A protein surface that mixes exposed hydrocarbon with charged side chains poses a double chemical problem. A binder has to shield the nonpolar groups from water while leaving every charge and hydrogen-bonding group either solvated or paired. The site considered here, on the ascorbate-specific PTS system EIIA component from the Terrabacteria group, was such a surface. All structures and binding effects described below were predicted by computation, and none was measured.

Target sequence: MSANISLNNILIGQTASTWQEAIQTAAAPLVTNKSITEEYIHQMIESVDKLGPYIVLMPGFALAHASPGNFVLHTDISIATFREPIDFHSENGPVSVVMCLACTDRTSHIEQLQVIAEKLMESSSIDKIAACKNKEELFSLFRE

Starting design, an 83-residue helical minibinder: MSEGEKLIEEVEDMILLASNEVGFPGVSGNLSDLIERAKRIIRKVEEEAEKFPEPDREELEELKEELEELKEELERQLEEEEQ

The two are predicted to dock like this:
Amino acid sequence: MSANISLNNILIGQTASTWQEAIQTAAAPLVTNKSITEEYIHQMIESVDKLGPYIVLMPGFALAHASPGNFVLHTDISIATFREPIDFHSENGPVSVVMCLACTDRTSHIEQLQVIAEKLMESSSIDKIAACKNKEELFSLFRE
Amino acid sequence: MSEGEKLIEEVEDMILLASNEVGFPGVSGNLSDLIERAKRIIRKVEEEAEKFPEPDREELEELKEELEELKEELERQLEEEEQ
């Protein structure tokens, strides 16, 4: 089935000056609802510092994630859209949509990536997500 | 950070890269290079894991198994591209 994103984990029209801030902003609901700790956010940022902007998976879209582990208390997903594109220094260009994926175990991790990819393979999907005016619109795109 | 923890991180990093390519084909830009990198990490675990105490040794074996599965999927993707 598709990845279902809680309304409380959806942020519309955010701003960030750096890609680090963008990841922090997108992940904040997961800290608030106790699905992850602050250290998971640090791990995500550290992974991009170490490995480069490998998380920019499509034009306009980045999927922040780190290894499953002690810093993830519940498997969960969040998403933020940004009013201005954010430079991740990627060949795929700037990013307007940042999703955060946190998994408690490695078995579900690849399954979740594949579900997300299937949802986004439509050529206009990222543009539709970025254009959402409220969290209910975005929620409806991922509901099925 | 211990040598076992360093190797665990190295395998975890490779799993992240491989998982992204499996989920989103074409993102890495060089599938053959990614496969070769995965092979090197797998070999390193095979050669070194027994040197480490538990729980690191068990963790390394579990991570290696996951990376092997991802590498096999990447190899299938490469074969499809070459056909």

In the starting model, binder helix 1 placed E9 and D13 in salt bridges with target K50, while its E12, L16, L17 and N20 lay along target L51, Y54, L57, H65, A66 and S67. In the following binder loop, F24 rested among target L57, M58, F61, I116 and A117, and V27 touched target L57. Binder helix 3 gathered E59, L63 and E66 around target R106 and set L70 against target I110. Every substitution below was made in the binder, and each mutant was built from and compared with the current lead, meaning the best design up to that point.

The first mutant carried N20P, in helix 1, and predicted affinity decreased sharply. The asparagine had hydrogen-bonded to target H65 and to the backbone of target Y54, and had leaned on target Y54 and L57. With proline, the binder could not be placed reliably on the target. Proline lacks the backbone NH that a helix uses, so it may have distorted helix 1. The starting design remained the current lead.

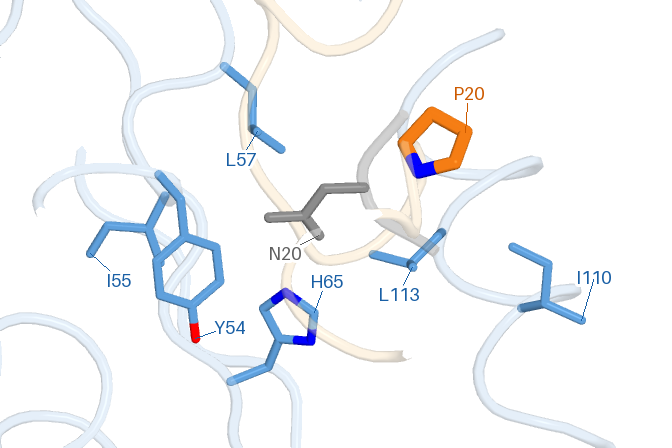
N20P is laid onto the earlier design's pose, with the old side chain in gray, the new one in orange, and target residues including Y54, L57 and H65 in blue. These views use one predicted model apiece and draw its polar contacts as dashes; the discussion ignores those that don't recur across predictions.

N20G in helix 1, V27S in the loop and E66D in helix 3 were made together, and this mutant came out ahead in the prediction. G20 gave up the asparagine's hydrogen bonds and only grazed target L57, while binder L16 gained contact with target Y54. S27 still touched target L57 and added a backbone hydrogen bond to target N92. D66 kept the salt bridge to target R106 without the glutamate's packing. Removing bulk may have let helix 1 settle differently, although this comparison could not apportion the credit. All three substitutions were carried forward.

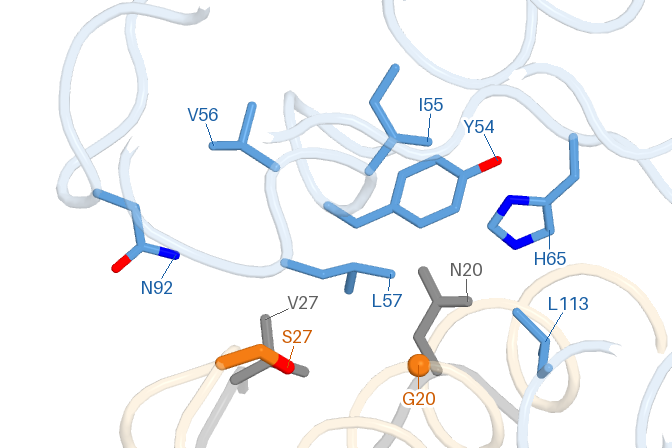
N20G and V27S are shown with target Y54, L57, H65 and N92.

Combining D13N and L17V in helix 1 with L70A in helix 3 had a strongly negative predicted effect. D13 had paired with target K50, L17 had covered target L51 and Y54, and L70 had met target I110. The mutant gave no trustworthy bound arrangement from which to read new contacts. Neutralizing a charge while shortening two hydrophobic side chains plausibly loosened several parts of the interface at once.

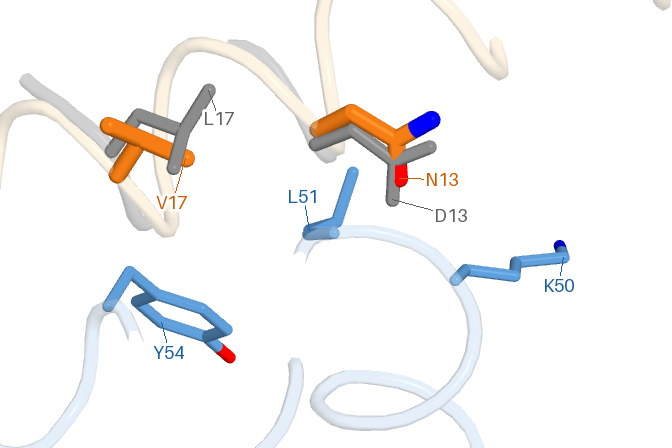
D13N and L17V are shown beside target K50, L51 and Y54.

With E62A, in helix 3, predicted affinity was essentially unchanged, and the current lead stayed in place. The glutamate had formed a salt bridge with target R106, which the alanine scarcely reached. Binder E59 and D66 also paired with that arginine, so another carboxylate was probably redundant.

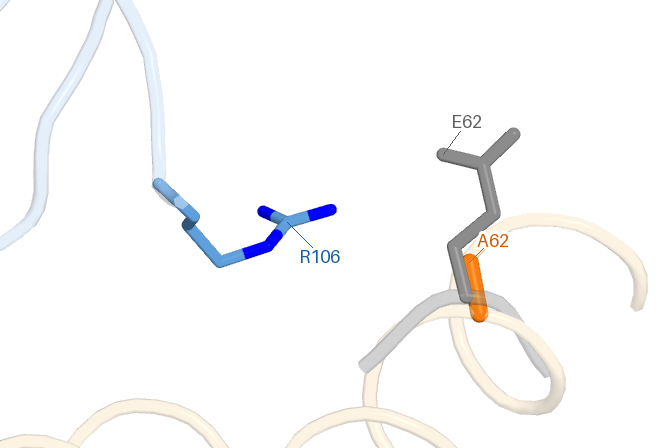
E62A is shown with target R106.

When E9M in helix 1 accompanied D66T and L70I in helix 3, the modelled interaction got weaker. M9 merely brushed target K50 and T66 rested against target R106, where the acidic residues had each made a salt bridge. I70 kept the contact with target I110. Binder E12 picked up a salt bridge to target R106, but this apparently did not offset the combined changes.

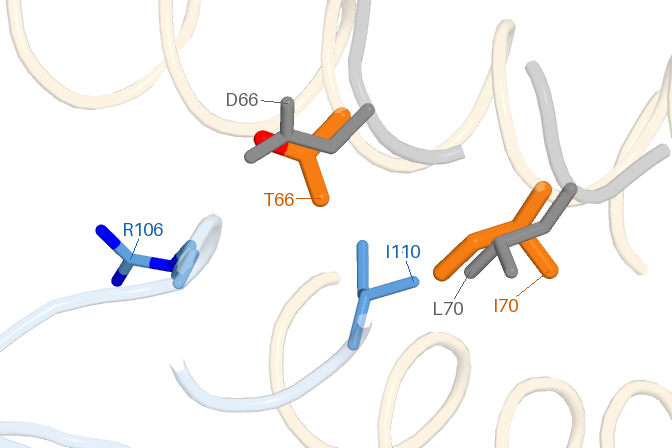
D66T and L70I are shown with target R106 and I110.

L16N, alone in helix 1, came out far behind in the prediction. The leucine had covered target Y54 and A66. Asparagine retained the tyrosine contact and made a backbone hydrogen bond to target H65, but no longer packed against A66. In the binder loop, P25 gained contact with target M121 while F24 lost target I116. A polar amide seems to have suited this patch poorly, with consequences reaching beyond its own position.

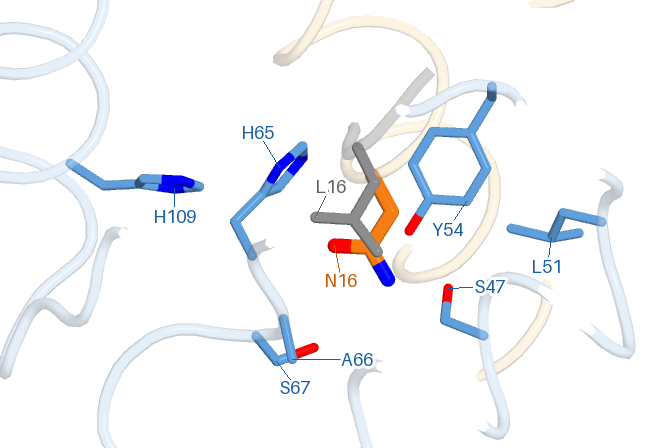
L16N is shown among target Y54, H65, A66 and S67.

S27V restored the original loop residue, and predicted affinity decreased. Both side chains lay against target L57, but the backbone hydrogen bond to target N92 disappeared with valine. This reversal isolated a contribution from the serine, which perhaps let the loop adopt the shape that bond required.

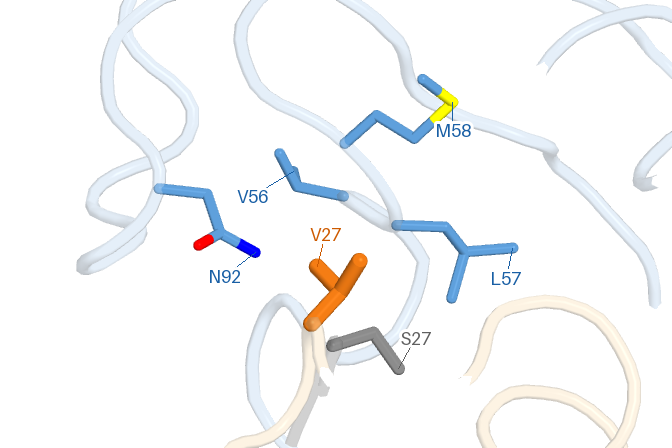
S27V is shown beside target L57 and N92.

The predicted effect of E62L, in helix 3, was neutral, and it was not kept. Leucine gave up the salt bridge to target R106 and found no lasting contact in its place. As with alanine, the charge at this position appeared dispensable.

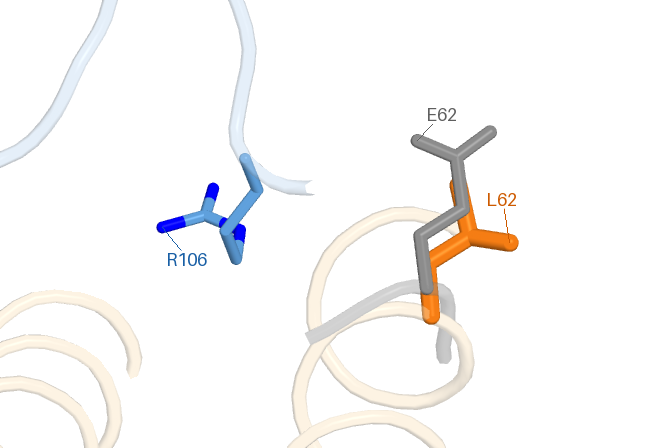
E62L is shown with target R106.

For L16V, F24L and L70W together, predicted affinity decreased steeply. L16 had met target Y54 and A66, L70 had met target I110, and the F24 ring had nestled among target L57, M58, F61, I116, A117 and L120. No dependable complex emerged for the mutant. All three replacements were hydrophobic, which suggested that size and shape mattered too, although no single substitution could be blamed.

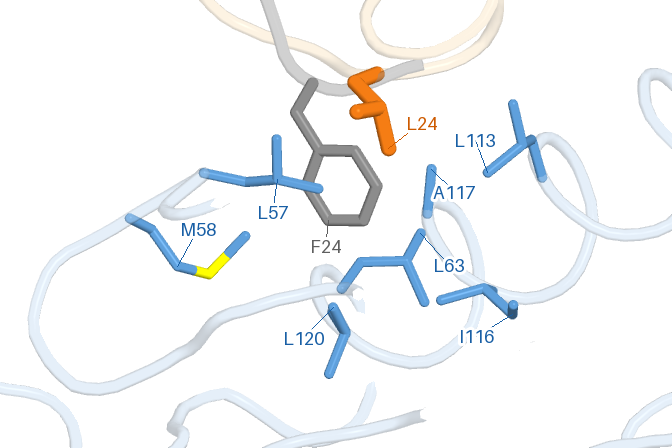
F24L is shown among target L57, M58, I116, A117 and L120.

Placing S27L in the loop made the modelled interaction weaker. Like valine, leucine preserved the contact with target L57 and lost the backbone hydrogen bond to target N92. Extra hydrocarbon seemed a poor exchange for that bond.

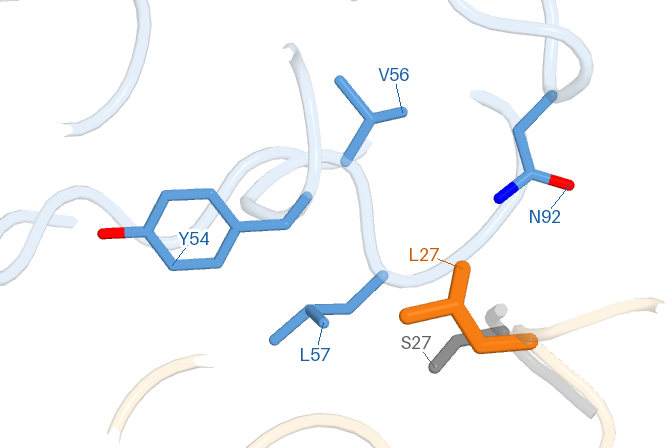
S27L is shown with target Y54, V56, L57 and N92.

With G23A, at the end of helix 1, predicted affinity increased. Glycine had only skimmed target A117, whereas alanine sat against target L113 and Q114. The added methyl group probably filled a small gap, and alanine's greater preference for helices may also have helped. This mutant became the current lead.

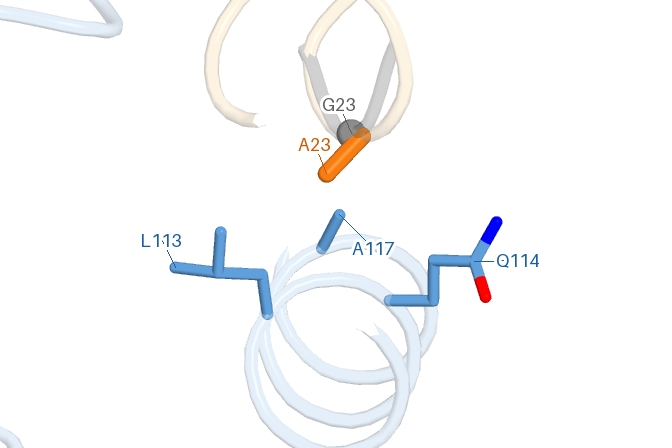
G23A is shown with target L113, Q114 and A117.

A mutant bearing G4A and S19G in helix 1 and G29S in the loop came out level in the prediction. Position 4 made no persistent target contact with either residue. S19 had lightly touched target H109, I110 and L113, and glycine grazed only the last. S29 added a hydrogen bond to target E91, but an exposed hydrogen bond often gains little over bonding to water. None of the three was retained.

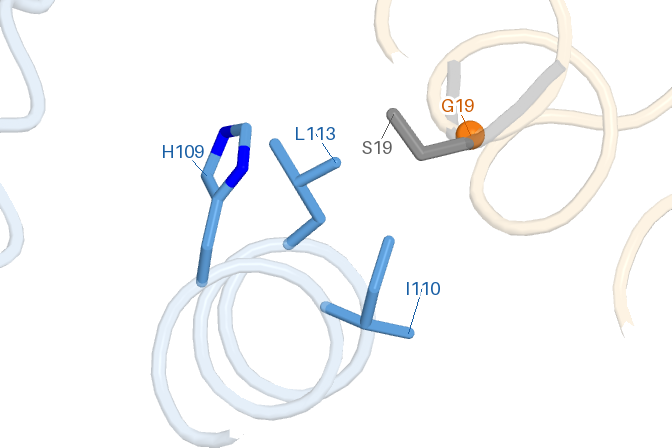
S19G is shown near target H109, I110 and L113.

L16I, G20A and F24R were combined, and the modelled interaction got much weaker. L16 had covered target Y54 and A66, G20 had just reached target L57 and L113, and F24 had occupied the hydrophobic pocket. The mutant's placement was too uncertain to assign contacts. Burying arginine's charge among nonpolar residues would be costly, though branching at position 16 or crowding at position 20 could also have contributed.

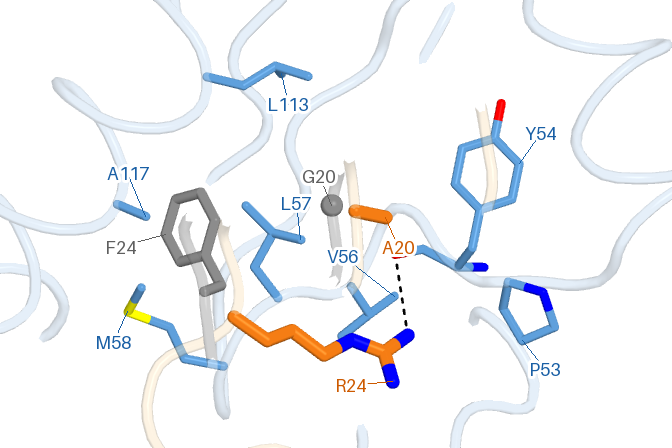
F24R and G20A are shown with target Y54, L57, M58, L113 and A117.

The reversals A23G and S27V, joined by E81R in helix 3, had a strongly negative predicted effect. Glycine exchanged the packing against target L113 and Q114 for faint contacts with target A117 and M121. Valine again lost the hydrogen bond to target N92, and binder F24 lost contact with target L63. Position 81 stayed out of the interface, so undoing two favorable substitutions was the likeliest cause.

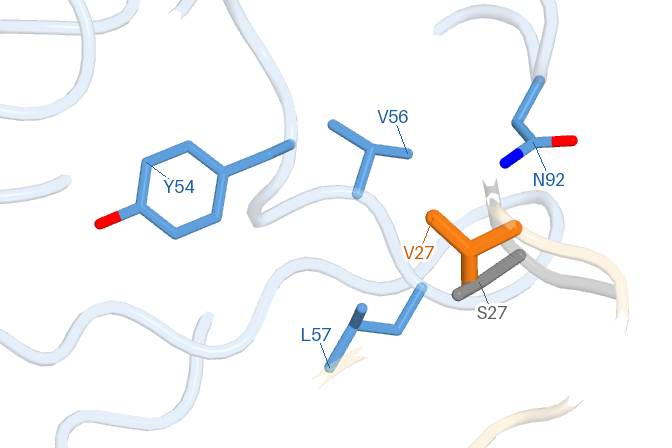
S27V is shown with target Y54, V56, L57 and N92.

I41T, in helix 2, left predicted affinity about where it was and was not adopted. Neither residue made sustained contact with the target, which probably explains why the added polarity mattered so little.

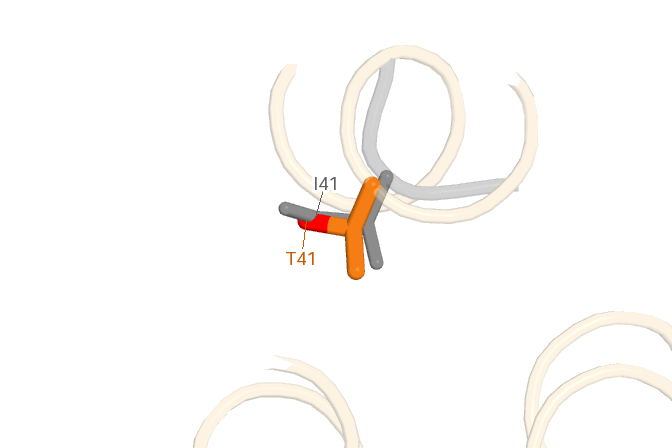
I41T is shown with no target residue close enough to be drawn.

Together, L16S in helix 1, S27V in the loop and L63Y in helix 3 came out far behind in the prediction. S16 still touched target Y54 but lost target A66, and V27 lacked the bond to target N92. Binder Y63 lay against target R106 as the leucine had, yet binder E59 lost its salt bridge to that arginine and binder L70 left target I110. The losses spanned both contacting helices and the loop, and could not be traced to one substitution.

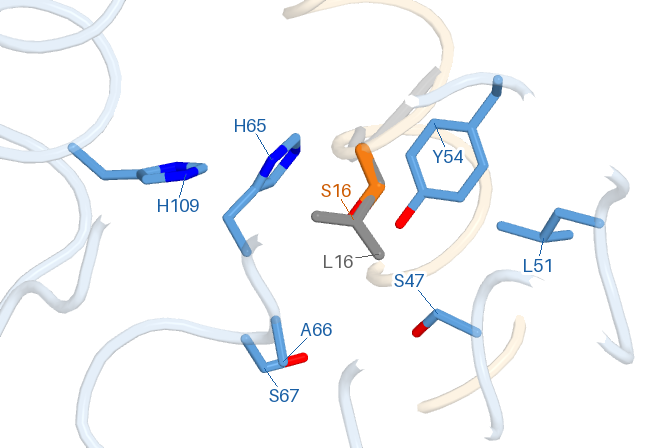
L16S is shown among target Y54, H65, A66 and S67.

After E58S, in helix 3, the modelled interaction was about as strong as before, and the current lead was unchanged. Neither side chain engaged the target consistently, so this charge appeared to contribute little.

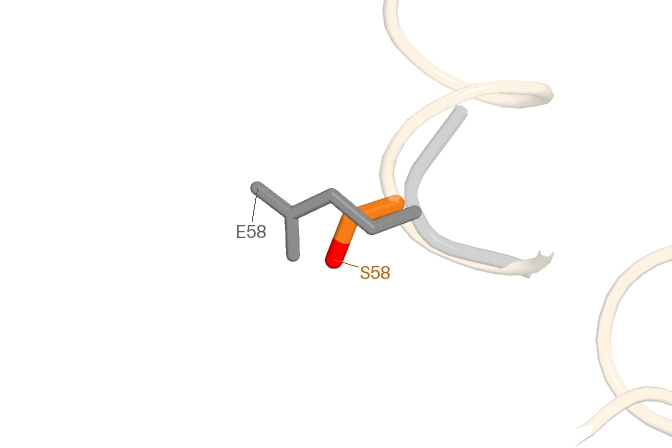
E58S is shown with no target residue near enough to appear.

With D13F in helix 1 and E59S and E62G in helix 3, predicted affinity decreased. F13 spread over target S47, K50 and L51 but could not replace the aspartate's salt bridge to the lysine. S59 lost the salt bridge to target R106, which position 62 only brushed before and after. Binder E9 also came close to the like-charged target E46, and binder S27 lost its bond to target N92. Broader packing apparently failed to repay these polar losses.

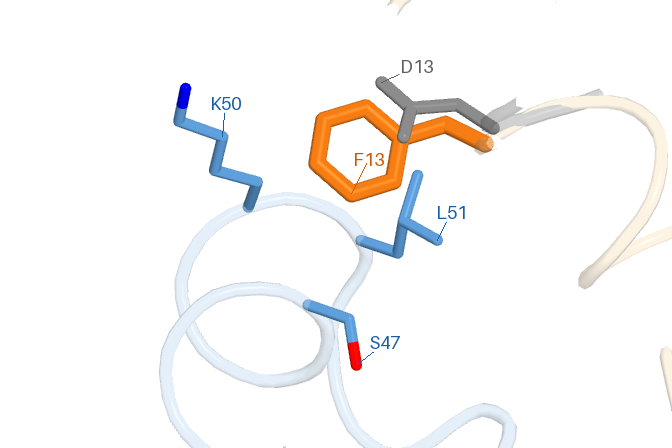
D13F is shown beside target S47, K50 and L51.

E12N, in helix 1, had no appreciable predicted effect and was not carried forward. Asparagine rested on target S67, which the glutamate had hardly reached in the current lead. Closer contact with this small polar residue seemed to add little.

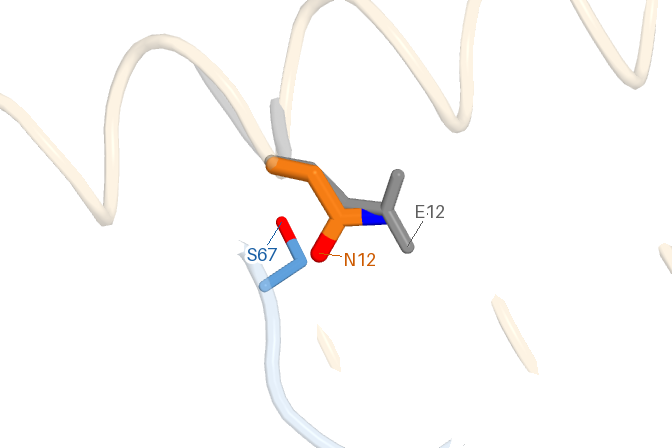
E12N is shown with target S67.

The best design overall was the lead established by G23A, which carried N20G, G23A, V27S and E66D. It came out far ahead of the starting design in the prediction, with a confidently modelled interface.

Final sequence: MSEGEKLIEEVEDMILLASGEVAFPGSSGNLSDLIERAKRIIRKVEEEAEKFPEPDREELEELKEDLEELKEELERQLEEEEQ

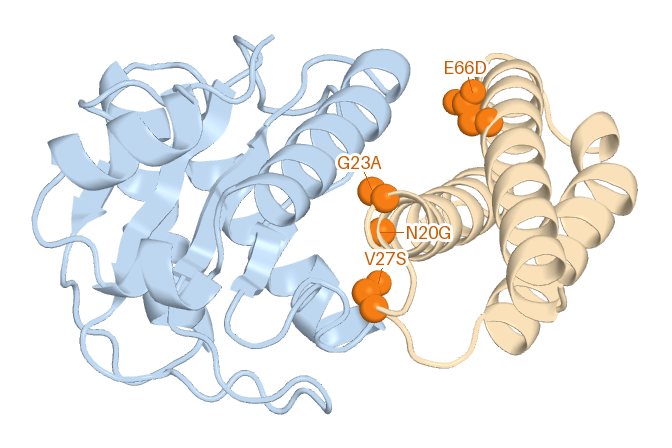
The whole final complex is shown with the target in pale blue, the binder in pale orange, and the side chains that differ from the start as orange spheres.

The predictions favored a hydrophobic center flanked by acidic residues. In the center, binder L16 and L17 covered target L51, Y54 and A66, binder F24 filled the pocket of target L57, M58, F61, L63, I116 and A117, and binder L70 met target I110. Of these, only leucine 16 was tested alone, and support for the others came from contacts and combined substitutions. Small residues were preferred around the phenylalanine: alanine at 23 against target L113 and Q114, serine at 27 with its backbone hydrogen bond to target N92, and glycine at 20, whose own contribution was never isolated.

On the flanks, the favored design paired binder E9 and D13 with target K50, and surrounded target R106 with binder E59, L63 and D66. Binder positions 12, 41, 58 and 62 tolerated the single substitutions tried. The predictions argued against proline at 20, a polar side chain at 16, and valine or leucine at 27, as well as combinations that replaced F24 or stripped away the flanking salt bridges.